# Reviewing mutations in a nanobody against Cas2

The binder covers a surface of the CRISPR-associated endoribonuclease Cas2 built from strands, neighbouring loops and parts of helices, where charged and nonpolar side chains lie close together. All structures and binding outcomes here are computed predictions, with no experiment behind them.

Target sequence: MQTLVVYDIPSDKIRNRVAEACKDYGLDRIQWSAFLGELTHNRRGELALRLRRTLGREDGSIHIYPICDKDFGLRTEIGTLDPSRLARKGEGEGDTGEDPAAAGRA

Starting nanobody (VHH): EVQLVESGGGLVQAGGSLRLSCAASGFTISDFNTYWYRQAPGKEREWVAAILISGLTLYADSVKGRFTISRDNSKNTVYLQMNSLKPEDTAVYYCNVVKFPDDKHKLEYWGQGTQVTVSS

Here is the predicted structure of the unmutated complex.
């Protein structure tokens, strides 16, 4: 089942360890503090335990959402870049923005 | 020079098939999550499909079972196989790649788009 992990963690060290745990379970980073991937019920439970230990007593929150395939297929993505304007030019635009959670704590 | 170039669009009858390509140059496409979007005139951009760095494939409900996204690392290219096409699939299709090198930075590129027209 698709699993979404989102978090807001002030400590850079702890936040990076949460990200590494998500990667170890095969999740892909889809936003600065969001990971997505397919996990079985048991693997999701294992990840939750690891994330609990990783966060420990540090400030922050971690949310884990299982999403069924039908509801995930209804996903909408909204961005500020107008794709029709990109038809004039195939040039890539690197976008270096700060994670709002990270920027608020630096 | 960094580029993403879509190709493979065209005019096709309803029920037909097309294969879109998103070819990368100047970077390794498998380092990025890859997304296909489409936009019909006067409408908002609609997400269609994704292939993530891990190889996980994702589809919008409107195309699931009809479209297949894939990646060929030897050709540095992502494909969208579109089967059982319907007139409502008519749009400009855009390829987008996104990488998050860390939790503070985002790298993103867009292609120019390729027109798909499905006649009834």
């Amino acid at each position: 089942m698709q699993t979404l992990v989102v978090y807001d963690i002030p400590s850079d060290k702890i936040r990076n360890r949460v990200a590494e745990a998500c990667k170890d379970y095969g999740l892909d980073r889809i936003q600065w503090s969001a990971f997505l991937g397919e996990l079985t019920h048991n693997r999701r439970g294992e990840l939750a335990l690891r994330l609990r230990r990783t966060l420990g007593r540090e400030d922050g929150s971690i949310h884990i959402y299982p999403i069924c395939d039908k509801d995930f297929g209804l996903r909408t993505e909204i961005g500020t870049l107008d794709p029709s304007r990109l038809a004039r030019k195939g040039e890539g635009e690197g976008d270096t923005g700060e994670d709002p959670a990270a920027a608020g704590r630096a | 020079e960094v580029q993403l170039v879509e190709s493979g669009g065209g005019l096709v009858q309803a029920g037909g098939s097309l294969r879109l390509s998103c070819a990368a140059s100047g970077f390794t496409i498998s380092d990025f999550n890859t997304y296909w979007y489409r936009q019909a005139p006067g409408k908002e951009r609609e997400w269609v499909a994704a292939i993530l760095i891990s190889g996980l494939t994702l589809y919008a409900d409107s195309v699931k079972g009809r479209f297949t996204i894939s990646r060929d690392n030897s050709k540095n290219t992502v494909y969208l196989q579109m089967n059982s096409l319907k007139p409502e699939d008519t749009a400009v299709y855009y390829c987008n790649v996104v990488k998050f090198p860390d939790d503070k930075h985002k790298l993103e590129y867009w292609g120019q788009g390729t027109q798909v027209t499905v006649s009834s």

Numbering runs sequentially along each chain and follows no antibody scheme. Mutations are always in the binder, and each mutant is made from and compared with the running best.

## K104->R and K106->R

Two CDR3 lysines become arginines. The starting design has no reliable pose, so their original contacts are unknown. Should the binder carry both mutations, its affinity is predicted to rise, and this mutant becomes the running best.

R104 forms a salt bridge with target D12, despite lying near the positive target R15, while R106 grazes target W32. Arginine's broad charged group may help settle the loop, though neither mutation is tested alone.

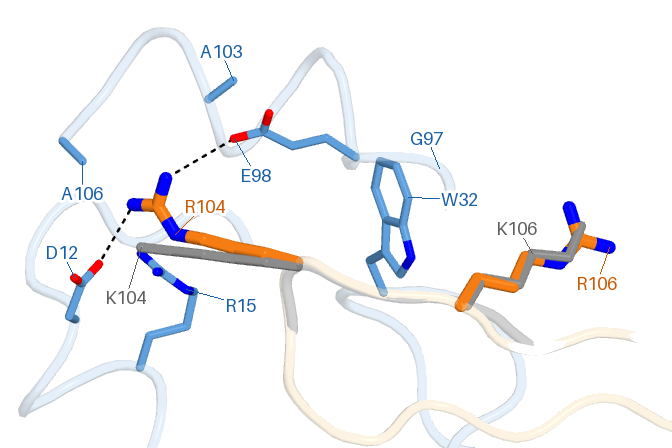
K104->R and K106->R, with old side chains gray, new ones orange, and target residues including D12, R15 and W32 blue. Each close-up shows one of several predicted models, with close polar atoms joined by dashes; the description keeps to bonds found in a majority of the models.

## I53->E and E108->V

I53 in CDR2 brushes target D28, and E108 in CDR3 brushes target E93 and G94. I53->E and E108->V, applied together, yield predicted binding about equal to the running best and are not carried forward.

The pose shifts, and V108 rests on target L81 and P83, suitable nonpolar partners. However, E53 puts negative charge beside target D28, and binder Y37 loses its hydrogen bond to target E77. Gains and costs may cancel.

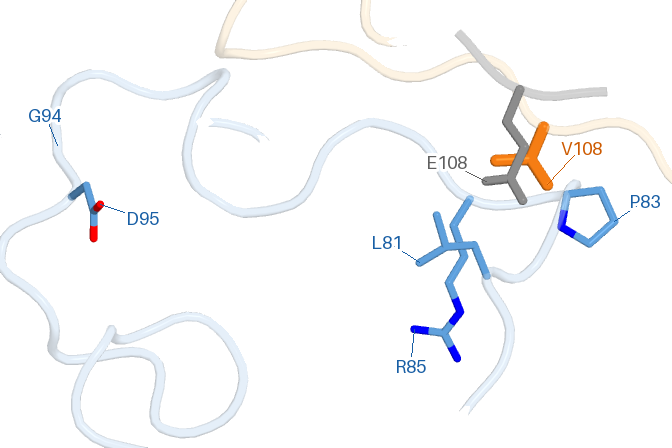
E108->V with target L81, P83, R85, G94 and D95.

## K99->R and F100->Y

In CDR3, K99 has no lasting target contact, while F100 lies against target R29, I30, Q31 and W32. Modeling suggests that, upon K99->R and F100->Y, the binder roughly retains its affinity. The running best stands.

R99 also finds no steady partner. In a shifted pose, Y100 preserves the ring's packing and adds a hydrogen bond to the backbone of target I30, with no evident net benefit.

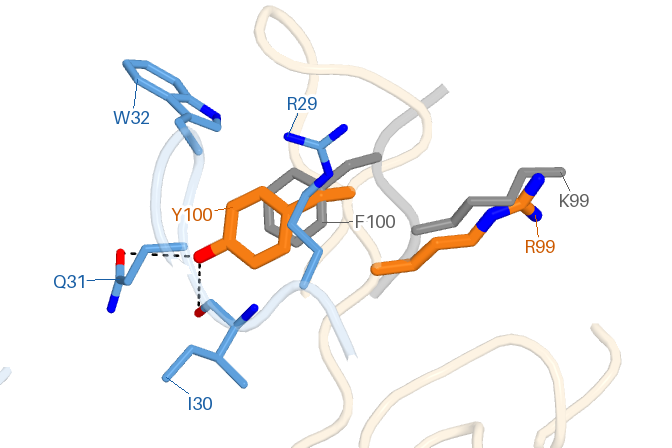
K99->R and F100->Y with target R29, I30, Q31 and W32.

## F100->Y and E108->V

This mutant alters the ring covering target R29 through W32 and the glutamate skimming target E93 and G94. With F100->Y and E108->V in place, the modeled binder appears to match the running best, which is retained.

The pose moves, Y100 bonds to the backbone of target I30, and V108 meets target L81 and P83. Binder V98, R106 and W110 also gain packing. These contacts do not explain the lack of improvement.

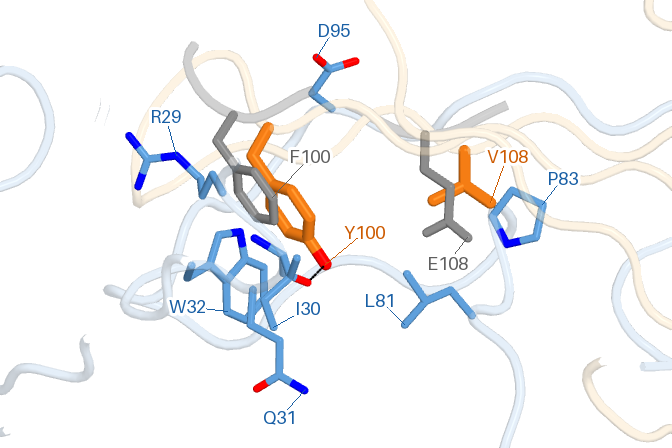
F100->Y and E108->V with target R29 through W32, L81 and P83.

## F100->Y, R106->S and E108->Q

F100 sits on target R29 through W32, while R106 lightly contacts target W32 and E108 skims target E93 and G94. Following these three mutations, the target is expected to be bound worse than by the running best, so they are dropped.

No dependable pose emerges. Since F100->Y is tolerated in other mutants, suspicion falls on the shortened side chain at 106, the glutamine at 108, or their combination.

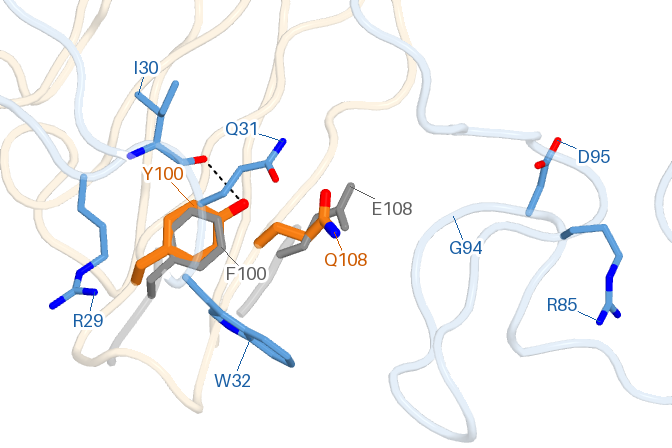
F100->Y and E108->Q with target R29 through W32, R85, G94 and D95.

## F100->Y and L107->W

The ring on target R29 through W32 again gains a hydroxyl, and CDR3 L107, which grazes target G94 and D95, becomes tryptophan. Should the binder carry this pair, its predicted affinity will hold about steady. Neither mutation is kept.

In a shifted pose, Y100 repeats its bond to target I30. W107 lies against target E98 and P100 and hydrogen-bonds to the former's backbone. This part of the target's sequence looks flexible, which may limit the value of gripping it.

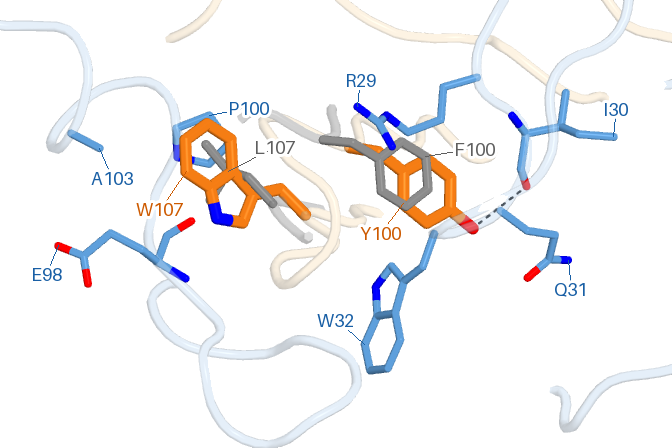
F100->Y and L107->W with target R29 through W32, E98 and P100.

## L56->V and Y59->F

In CDR2, L56 rests against target E38, and Y59 just reaches target G73. Applied to this binder, L56->V and Y59->F yield a far looser predicted binder, which is set aside.

The mutant cannot be placed reliably. Both mutations look conservative, but valine shortens the side chain and branches nearer the backbone, while phenylalanine removes a hydroxyl. Either might disturb how CDR2 sits.

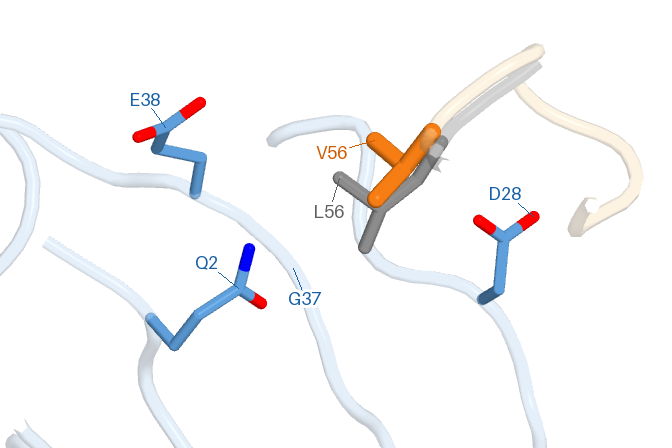
L56->V with target Q2, D28, G37 and E38.

## N33->M, L58->N and E108->R

N33 in CDR1 hydrogen-bonds to the backbone of target R29, L58 in CDR2 leans on target F72, and E108 skims target E93 and G94. Modeling suggests that, upon these mutations, the binder loses affinity. The running best is unchanged.

The new pose is uncertain. Methionine cannot reproduce asparagine's side-chain hydrogen bonding, and asparagine is a poor substitute for leucine against an aromatic ring. The charge reversal at 108 may also contribute.

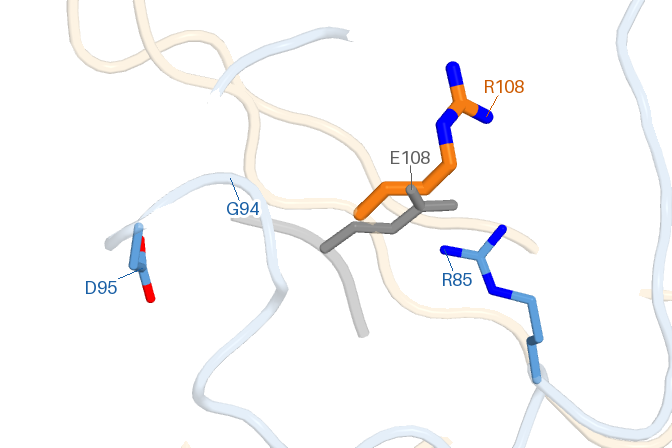
E108->R with target R85, G94 and D95.

## L56->H and R106->H

Histidine replaces both L56, which contacts target E38, and R106, which grazes target W32. With the pair in place, the binder appears in the model to underperform the running best and is not kept.

There is no trustworthy pose to inspect. A polar, mostly neutral ring may replace neither leucine's nonpolar packing nor arginine's reach and charge.

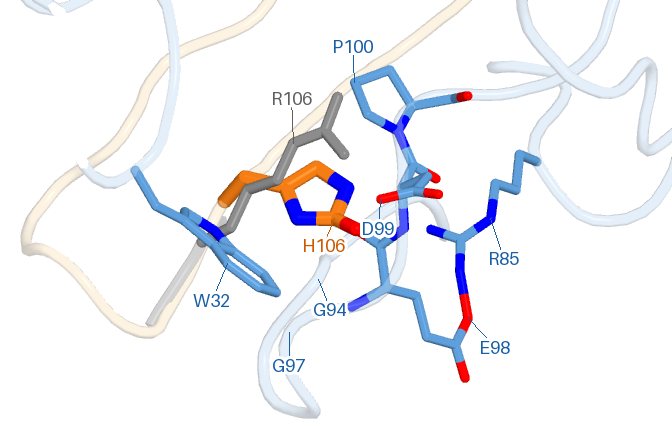
R106->H with target W32, R85, G94 and G97 through P100.

## D103->A and Y109->F

In CDR3, D103 lies against target R15 and forms a salt bridge with it, while Y109 brushes target G90, E93 and G94. Following D103->A and Y109->F, the target is predicted to be bound far worse than by the running best. Both are discarded.

Although the pose is unresolved, alanine cannot make the salt bridge. That loss is the likelier cause, but the missing hydroxyl at 109 cannot be excluded.

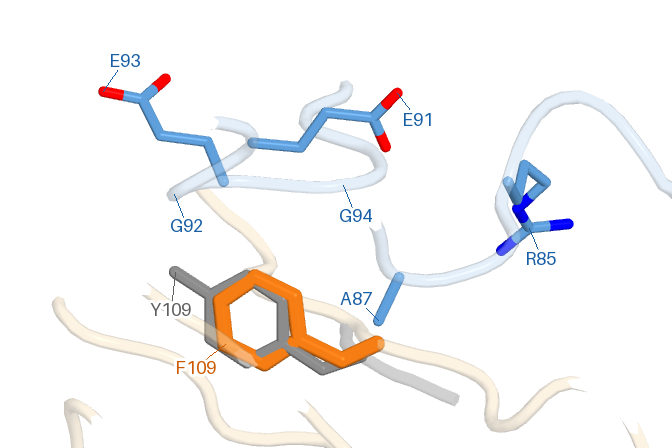
Y109->F with target R85, A87 and E91 through G94.

## H105->Y and R106->Y

These CDR3 neighbours both touch target W32 lightly, and H105 also grazes target G97. Should the binder carry tyrosine at both positions, its computed affinity will fall sharply, so the running best stays.

No convincing pose results, and the faint original contacts do not explain so large a loss. Adjacent bulky rings might change the loop's shape.

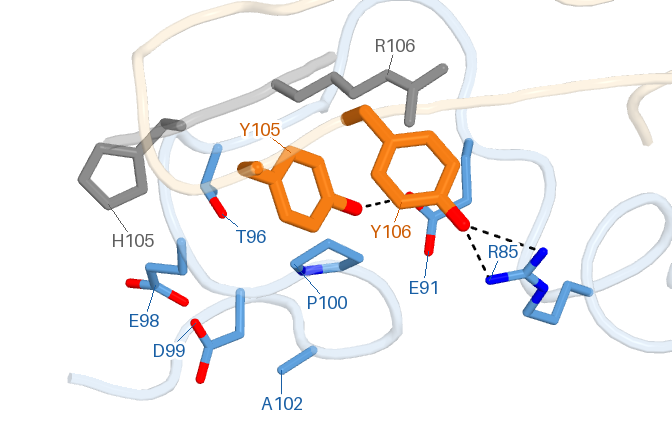
H105->Y and R106->Y with target R85, E91, T96 and E98 through P100.

## N33->H, Y35->K and F100->Y

N33 bonds to the backbone of target R29, its CDR1 neighbour Y35 has no steady partner, and F100 covers target R29 through W32. These mutations, applied together, yield a tighter predicted binder and a new running best.

K35 forms a salt bridge with target E77. H33 keeps the bond to target R29 and adds packing against target D28, while Y100 keeps its packing and bonds through its backbone to target R29. As the pose shifts, binder D103 gains a hydrogen bond to target Y7. The new charge pair is an attractive explanation, but no mutant isolates it.

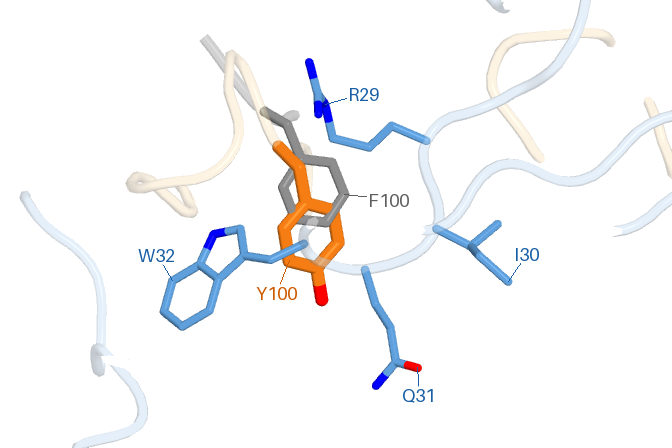
F100->Y with target R29, I30, Q31 and W32.

## Y100->W, P101->M and L107->D

Y100 now covers target R29 through W32, while P101 just reaches target R29 and L107 grazes target T96. Modeling suggests that, upon these CDR3 mutations, the binder loses affinity. None is carried forward.

W100 covers the same stretch, M101 makes only glancing contacts, and D107 has no stable partner. Binder D103 loses its hydrogen bond to target Y7 and its packing against target Y7 and R15. A larger ring or the loss of proline's rigidity may displace that part of the loop.

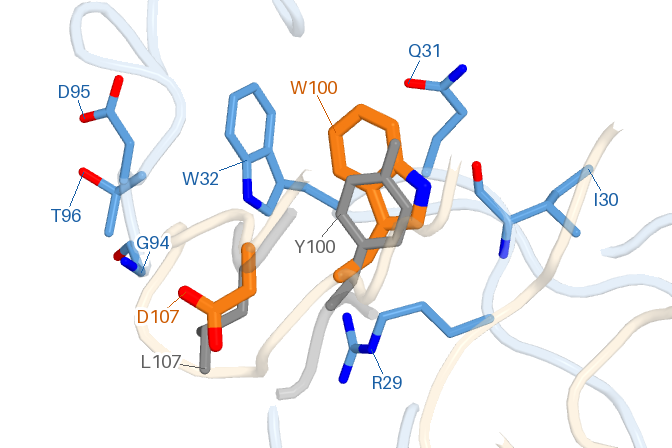
Y100->W and L107->D with target R29 through W32 and G94 through T96.

## P101->E and D102->E

P101 and D102 both brush target R29, and D102 also brushes target W32. With two glutamates in place, the modeled binder appears to fall far short of the running best and is dropped.

Its pose is unreliable. An acid near an arginine might seem favorable, but proline and the shorter aspartate may serve mainly to shape the turn between binder Y100 and D103.

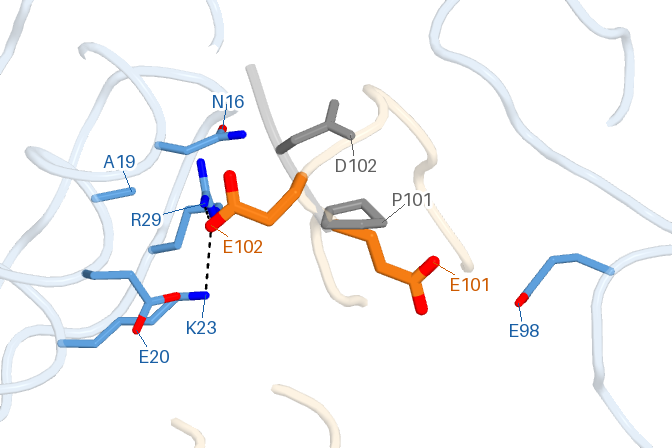
P101->E and D102->E with target N16, A19, E20, K23 and R29.

## Y100->R, D103->I and Y109->R

Y100 lies along target R29 through W32, and Y109 rests on target A87. D103 forms salt bridges with target R15 and R29 and hydrogen-bonds to target Y7 and the backbone of target S33. Following these mutations, the target is expected to be bound far more weakly. The running best stands.

No pose can be assigned with confidence. Removing the acid and replacing two rings with arginines probably sacrifices both packing and charge pairing at an already positive patch.

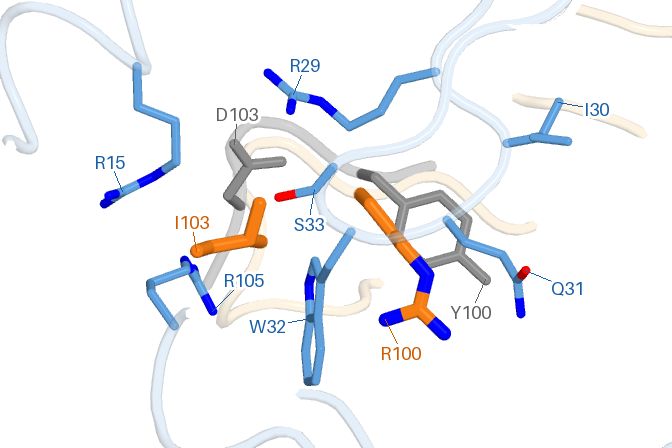
D103->I and Y100->R, laid onto the earlier design's pose, with target R15 and R29 through S33.

## I53->E and E108->V

This pair now enters a binder carrying H33, K35 and Y100, in which I53 grazes target D28 and E108 grazes target T96. Should this binder carry both mutations, its predicted affinity will rise greatly. The mutant becomes the running best.

V108 nestles against target L81, D82 and P83 and makes a backbone-to-backbone hydrogen bond with target S84. In the shifted pose, binder Y37 and R45 gain packing on target T80, and binder V98 meets target L81 as binder R45 and W110 lose their packing there.

E53 still faces the like charge of target D28, so valine seems the likelier contributor, though the two are not separated here. The same pair makes no clear difference earlier, suggesting that its value depends on the intervening mutations.

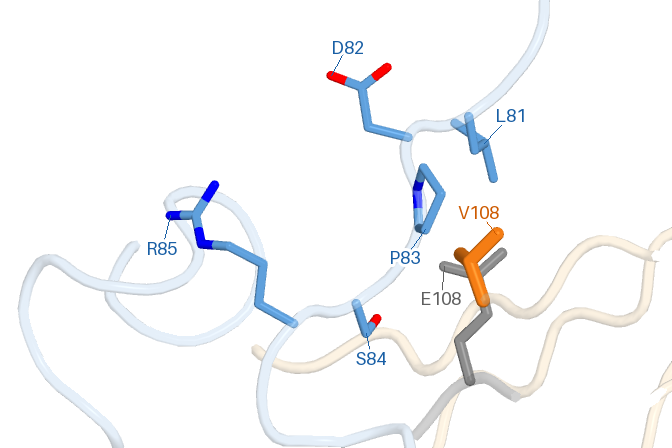
E108->V with target L81, D82, P83, S84 and R85.

## R106->S and L107->I

R106 now lies against target W32 and L81 and bonds through its backbone to target S84, which L107 only brushes. R106->S and L107->I, applied to this binder, yield a much looser predicted binder and are not kept.

S106 hydrogen-bonds to target W32 but lacks arginine's packing, and I107 has no lasting contact. The pose shifts, and binder D103 loses its contacts with target Y7 and its salt bridge with target R29. The long arginine may brace CDR3 between two target patches.

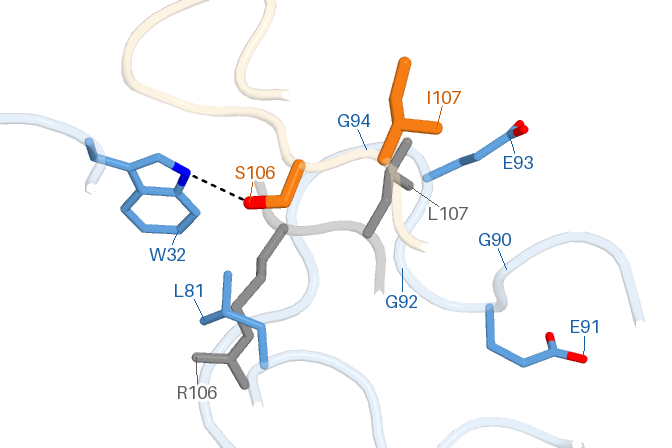
R106->S and L107->I with target W32, L81 and G90 through G94.

## The resulting design and the target's preferences

The best design overall carries N33->H, Y35->K, I53->E, F100->Y, K104->R, K106->R and E108->V. It has a confidently modeled interface and is predicted to bind far better than the start.

Final sequence: EVQLVESGGGLVQAGGSLRLSCAASGFTISDFHTKWYRQAPGKEREWVAAILESGLTLYADSVKGRFTISRDNSKNTVYLQMNSLKPEDTAVYYCNVVKYPDDRHRLVYWGQGTQVTVSS

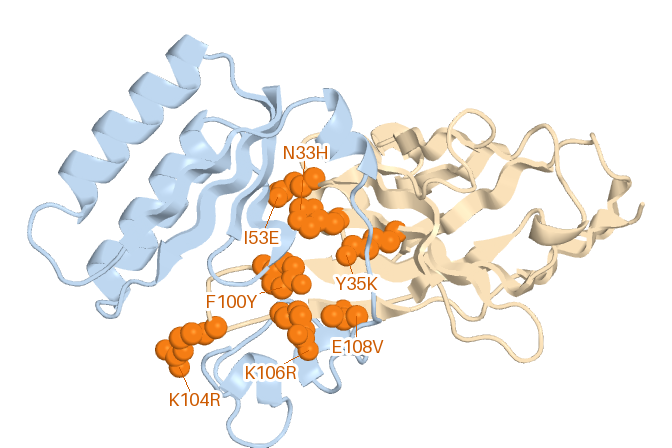
The whole final complex, with the target pale blue, the binder pale orange and side chains that differ from the start shown as orange spheres.

The predictions favor an interface carried largely by CDR3. They support phenylalanine or tyrosine at 100 against target R29 through W32, and aspartate at 103 among target Y7, R15, R29 and S33. They also favor arginine at 106 spanning target W32 and L81 and, alongside the other retained mutations, a compact nonpolar valine at 108 against target L81 through P83. R104 is retained but has no clear final contact.

Outside CDR3, the favored binder offers a hydrogen-bonding residue at 33 for the backbone of target R29, lysine at 35 for target E77, and leucines at 56 and 58 for target Q2, F72 and R75. Its framework residues Y37, R45, W47 and W110 add packing around target E77, T80 and P83.

The predictions discourage combinations that remove the acid at 103, replace R106 or those leucines, or disturb P101 and its neighbours. Extra contacts with the target's tail bring no evident gain. Because every mutant combines mutations, these preferences remain inferences, and a combination that is neutral on one design can merit another test once the surrounding interface changes.